User: A tryptophan on a helix stands out in this largely nonpolar site on a Solirubrobacterales methyltransferase family protein.

The target sequence is: MRTELRTARAAAYERARPEILDHVPLTARRVLDLGCATGTTGAALKARQEAEVTGIEIEPDYAREAEPRLDRVLCADAATVPDDLHGPFDALIAADILEHLTDPWTTLRAYADLLAPGATVVISLPNVAHWSAYAFLARGRWPRKPEGIFDATHLRWFTRRDALDLLTQAGLAPHTVVRRRWLLTRGSRLDRLAPPLTLFTFQHVIAARKPA

The starting minibinder, 66 residues long, is: QYRSEFGEQPPPRKELREFARVAKELKRNYPDNPYARAFLRQGRRELMILVKRGFLTEEEVREILD

How does the binder meet that tryptophan?

Expert: Its Glu15, Glu18, Phe19, Val22 and Phe39 gather around the target's Trp131. All structures and outcomes here are computed rather than measured. Each mutant is compared with the reference, the best binder so far.

User: Is predicted binding better with lysine in place of Phe39 and tyrosine in place of Phe55?

Expert: No, it's far worse, and no reliable pose emerges. Phe39, on the binder's third helix, rests against the target's Trp131 and Tyr134, while Phe55, in a loop, has no steady partner. Burying a charge among those rings is plausibly costly, though neither mutation is tested alone.

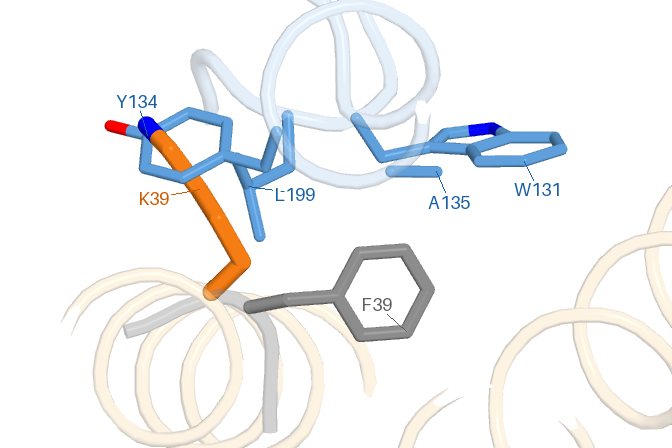
Lysine in place of Phe39, overlaid on the reference pose near Trp131 and Tyr134, with the old side chain gray, the new one orange and target residues blue. Each close-up shows one of several predicted models, with close polar atoms joined by dashes; a bond that most other predictions lack is treated as absent in the text.

User: Is the binder improved by histidine in place of Phe39 and phenylalanine in place of Leu50?

Expert: It appears not; predicted binding worsens greatly, with no dependable pose. Histidine keeps a ring at 39 but adds polarity. Phenylalanine may also be too bulky where Leu50, on the same helix, meets the target's Trp182.

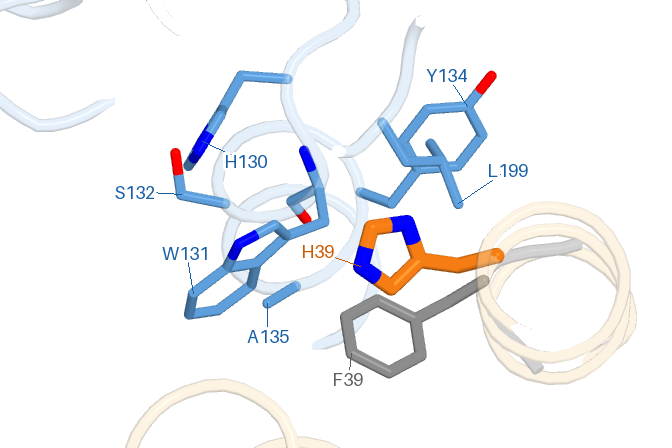
Histidine in place of Phe39, overlaid on the reference pose near the target's Trp131 and Tyr134.

User: Does histidine in place of Phe39, with valine in place of Leu50, strengthen or weaken the modelled complex?

Expert: Weakens it, and the pose is again uncertain. Valine may fall short of the target's Trp182, but the recurring feature is a polar residue at 39, which suggests that spot needs a nonpolar one.

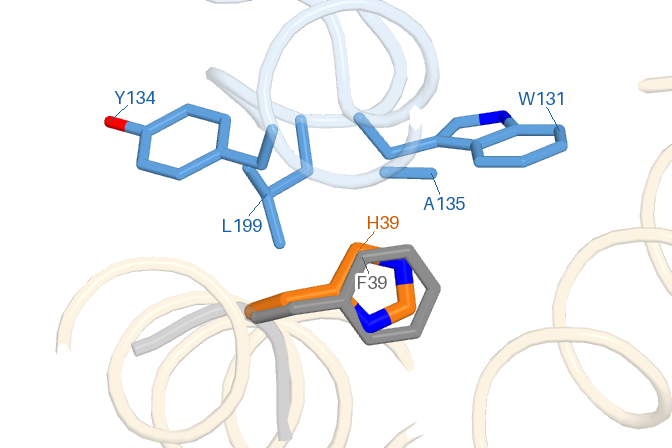
Histidine in place of Phe39, with the target's Trp131, Tyr134, Ala135 and Leu199.

User: Would tyrosine in place of Gln9 and leucine in place of Ile49 be a predicted gain or loss?

Expert: A gain, and this becomes the reference. Loop residue 9 trades the target's Thr185 for Trp182. On the third helix, Leu49 keeps the target's Leu197 and adds Pro195. The pose shifts, bringing the binder's Leu50 onto Leu197 while its first helix loses some contacts. Better nonpolar packing may explain the gain, but the credit can't be divided.

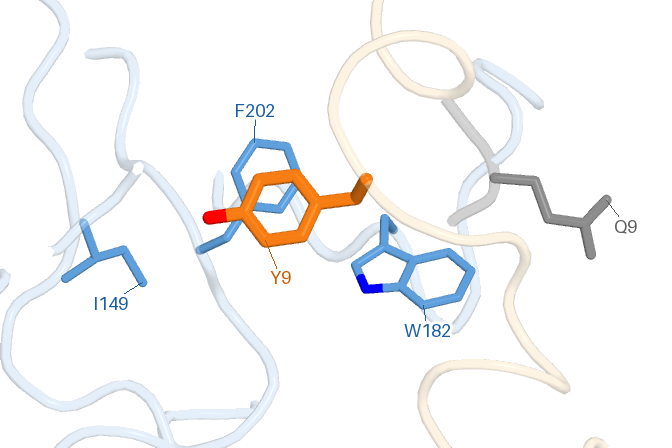
Tyrosine in place of Gln9 near the target's Trp182 and Phe202, with the old binder overlaid on the new pose.

User: Comment on whether histidine in place of Tyr9 favours or disfavours predicted binding.

Expert: It does neither, so Tyr9 stays. Histidine gives up the contact with the target's Trp182, and the binder's Phe39 slips off Ala135. Apparently neither contact is essential.

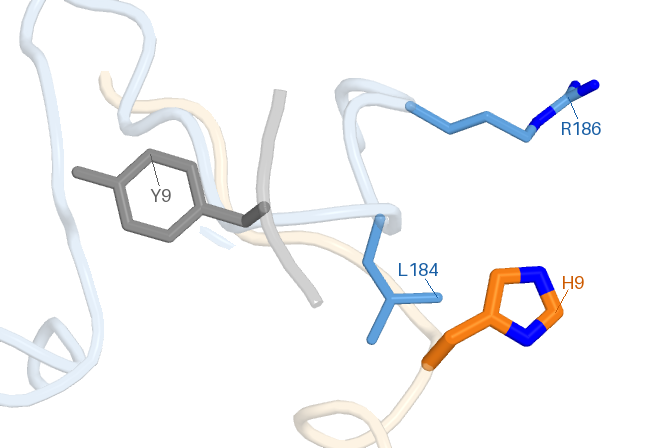
Histidine in place of Tyr9 near the target's Leu184 and Arg186, with the old binder overlaid on the new pose.

User: Can you tell me whether arginine in place of Glu15 and aspartate in place of Tyr30 improve or worsen predicted binding?

Expert: They worsen it sharply, leaving no trustworthy pose. In the reference, Glu15 on the second helix hydrogen-bonds to the target's His130, Trp131 and Trp182, and the loop's Tyr30 lies against Ala138 and Arg139. Arginine cannot accept hydrogen bonds as glutamate does, and aspartate lacks tyrosine's broad face. Either could be responsible.

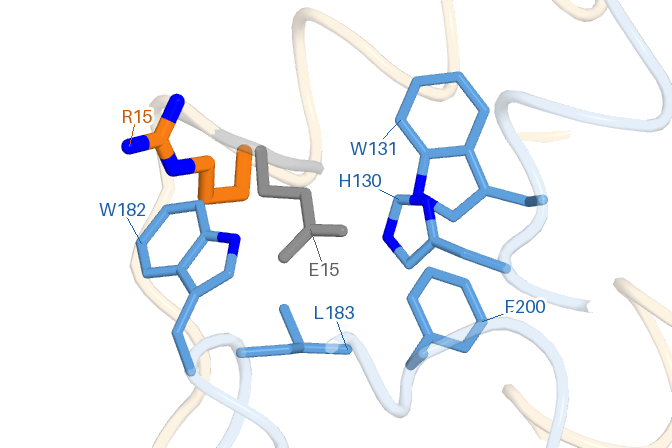
Arginine in place of Glu15, overlaid on the reference pose near the target's His130, Trp131 and Trp182.

User: Is binding expected to be better with methionine in place of Leu16?

Expert: Not better; about the same, so the reference stands. This second-helix residue moves from the target's Leu183 to Phe200, seemingly an even exchange of nonpolar contacts.

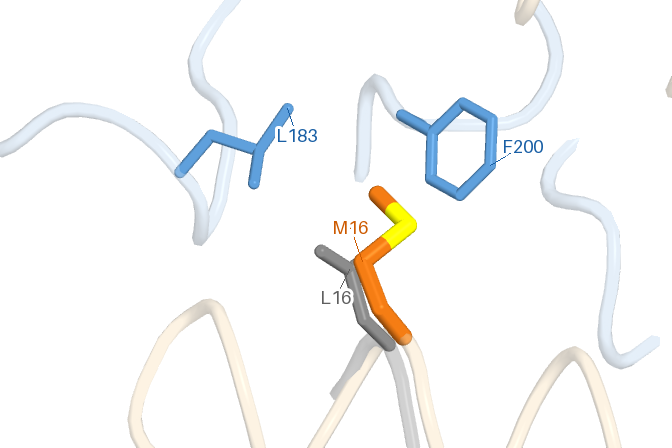
Methionine in place of Leu16, with the target's Leu183 and Phe200.

User: Is the binder improved by glutamate in place of Pro12?

Expert: It appears not; the prediction hardly changes. At the start of the second helix, Pro12 touches the target's Trp182 and Leu183, and glutamate keeps only Leu183. Glutamate generally suits the beginning of a helix, which might offset the loss.

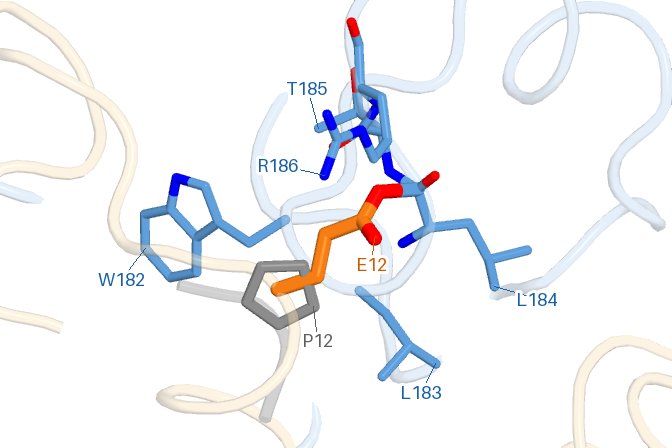
Glutamate in place of Pro12, beside the target's loop from Trp182 to Arg186.

User: Do proline in place of Glu25 and valine in place of Tyr35 strengthen or weaken the modelled complex?

Expert: They weaken it severely, and no credible pose remains. Proline removes Glu25's salt bridge to the target's Arg139 and may distort the binder's second helix. Valine offers less surface where Tyr35, on the third helix, covers the target's Leu137 and Ala138. The two effects can't be separated.

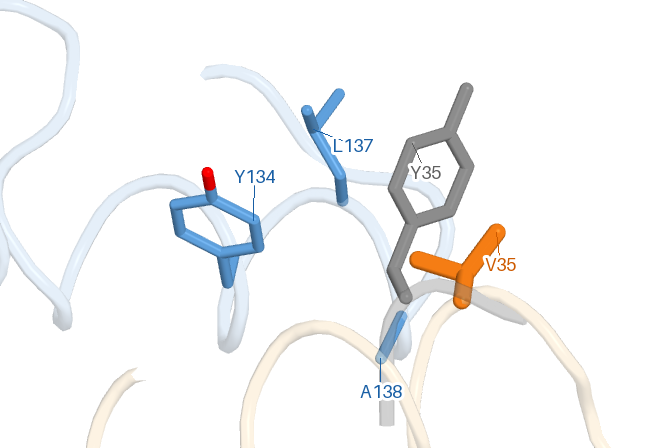
Valine in place of Tyr35, overlaid on the reference pose near the target's Tyr134, Leu137 and Ala138.

User: Would phenylalanine in place of Glu8, with methionine in place of Leu16, be a predicted gain or loss?

Expert: Neither one. Met16 again swaps the target's Leu183 for Phe200, and loop residue 8 finds no lasting partner before or after, so the added ring seems to go unused.

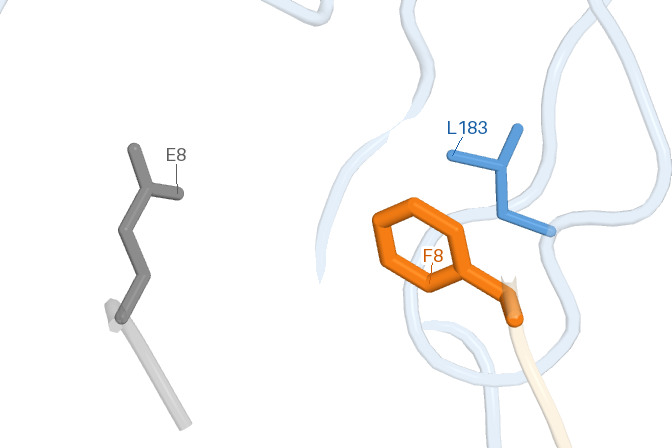
Phenylalanine in place of Glu8 near the target's Leu183, with the old binder overlaid on the new pose.

User: Comment on whether tryptophan in place of Tyr30 favours or disfavours predicted binding.

Expert: It disfavours binding. The larger ring keeps the target's Arg139 but loses Ala138, suggesting a poorer fit. The shifted pose adds contacts through the binder's Tyr2, Arg3 and Glu15, evidently without compensating.

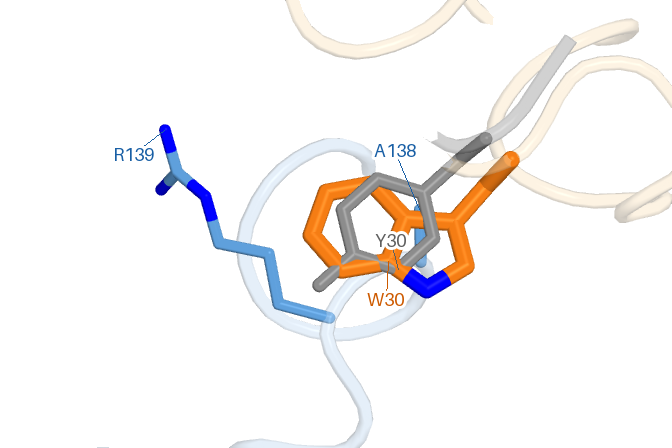
Tryptophan in place of Tyr30, with the target's Ala138 and Arg139.

User: Can you tell me whether phenylalanine in place of Tyr35 and leucine in place of Phe39 improve or worsen predicted binding?

Expert: They improve it, and both join the reference. Phe35 still covers the target's Leu137 and Ala138, so the hydroxyl seems dispensable. Leu39 keeps Trp131 and Tyr134 and trades Ala135 for Leu199, while the binder's Tyr2 and Arg3 pick up contacts. Position 39 apparently needs nonpolar character rather than a ring, though either mutation could supply the gain.

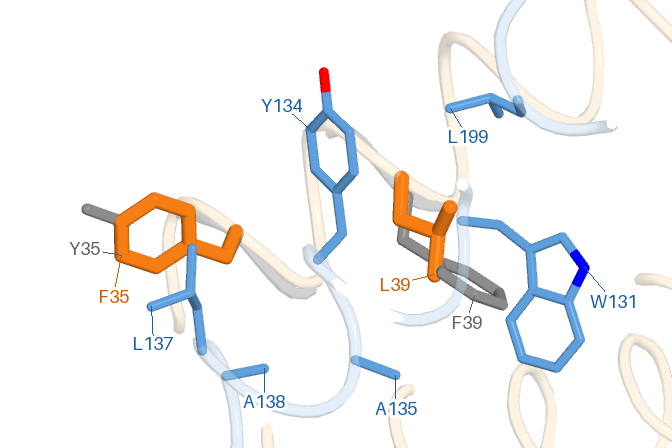
Leucine in place of Phe39 and phenylalanine in place of Tyr35, with the target's Trp131, Tyr134, Leu137, Ala138 and Leu199.

User: Is predicted binding better with aspartate in place of Pro10?

Expert: Better, yes, and it is carried forward. Pro10, in a loop, only grazes the target's Arg181, and aspartate makes no steady contact. As the pose shifts, the binder's Pro12 settles against Leu183, while Tyr2 and Arg3 lose their recent contacts. These changes don't clearly explain the gain.

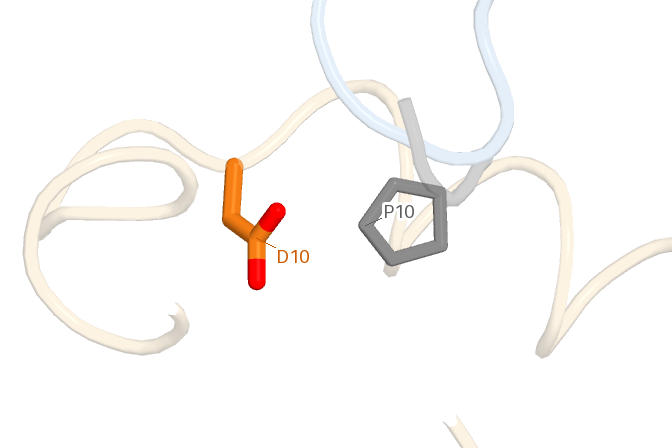
Aspartate in place of Pro10, with the old binder overlaid on the new pose and no target residue close enough to draw.

User: Is the binder improved by aspartate in place of Asn29?

Expert: It appears not; predicted binding stays about level. Neither side chain at this second-helix position engages the target, which probably explains the indifference.

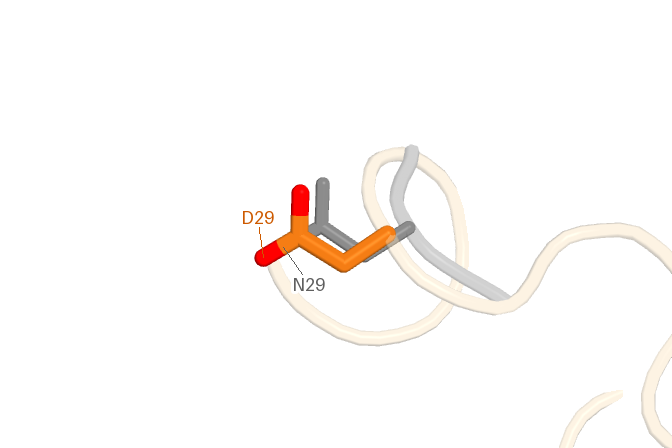
Aspartate in place of Asn29, with no target residue close enough to draw.

User: Do aspartate in place of Glu8 and aspartate in place of Asn29 strengthen or weaken the modelled complex?

Expert: Neither, so the reference holds. The pose shifts, but these positions lack stable target contacts before and after.

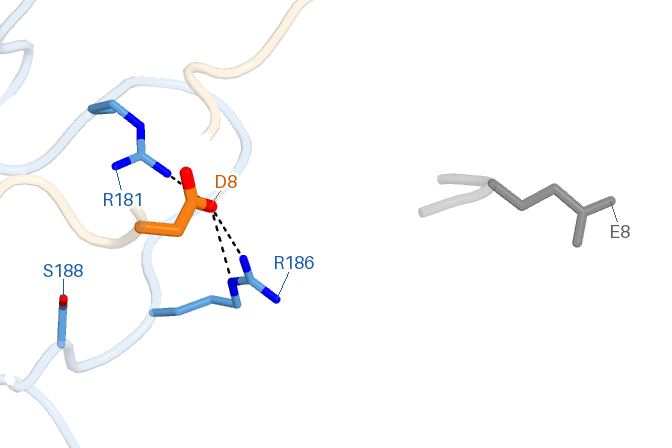
Aspartate in place of Glu8 near the target's Arg181, Arg186 and Ser188, with the old binder overlaid on the new pose.

User: Which design comes out best overall?

Expert: The one carrying Tyr9, Asp10, Phe35, Leu39 and Leu49. It has a confidently modelled interface and is predicted to bind far better than the start.

Its sequence is: QYRSEFGEYDPPRKELREFARVAKELKRNYPDNPFARALLRQGRRELMLLVKRGFLTEEEVREILD

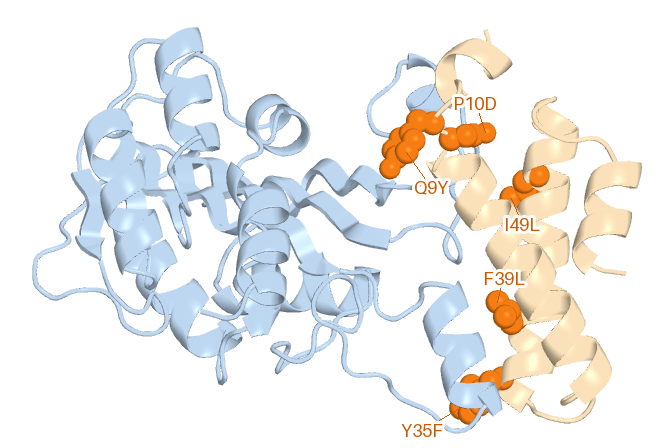
The final complex, with the target pale blue, the binder pale orange and side chains that differ from the start as orange spheres.

User: What does this target want from a binder?

Expert: The predictions favour broad nonpolar packing from the binder's second and third helices. Phe19, Val22 and Leu39 cover the target's Trp131, Phe35 covers Leu137 and Ala138, and Leu47, Leu49 and Leu50 meet the loop stretch from Pro195 to Phe200.

The favoured design also keeps glutamates as polar anchors: Glu15 for the target's His130 and Trp131, Glu25 for Arg139, and the untested Glu46 for the backbone of Thr198 and Leu199. Aspartate is preferred to proline at binder position 10, for unclear reasons, while 8, 9, 12, 16 and 29 tolerate the single changes or pairings that leave the rest of the interface alone.

The predictions argue against tryptophan in place of Tyr30. Less certainly, because the evidence comes from paired mutations, they also disfavour polar or charged side chains at 39, arginine at 15, proline at 25, and small side chains at 30 or 35.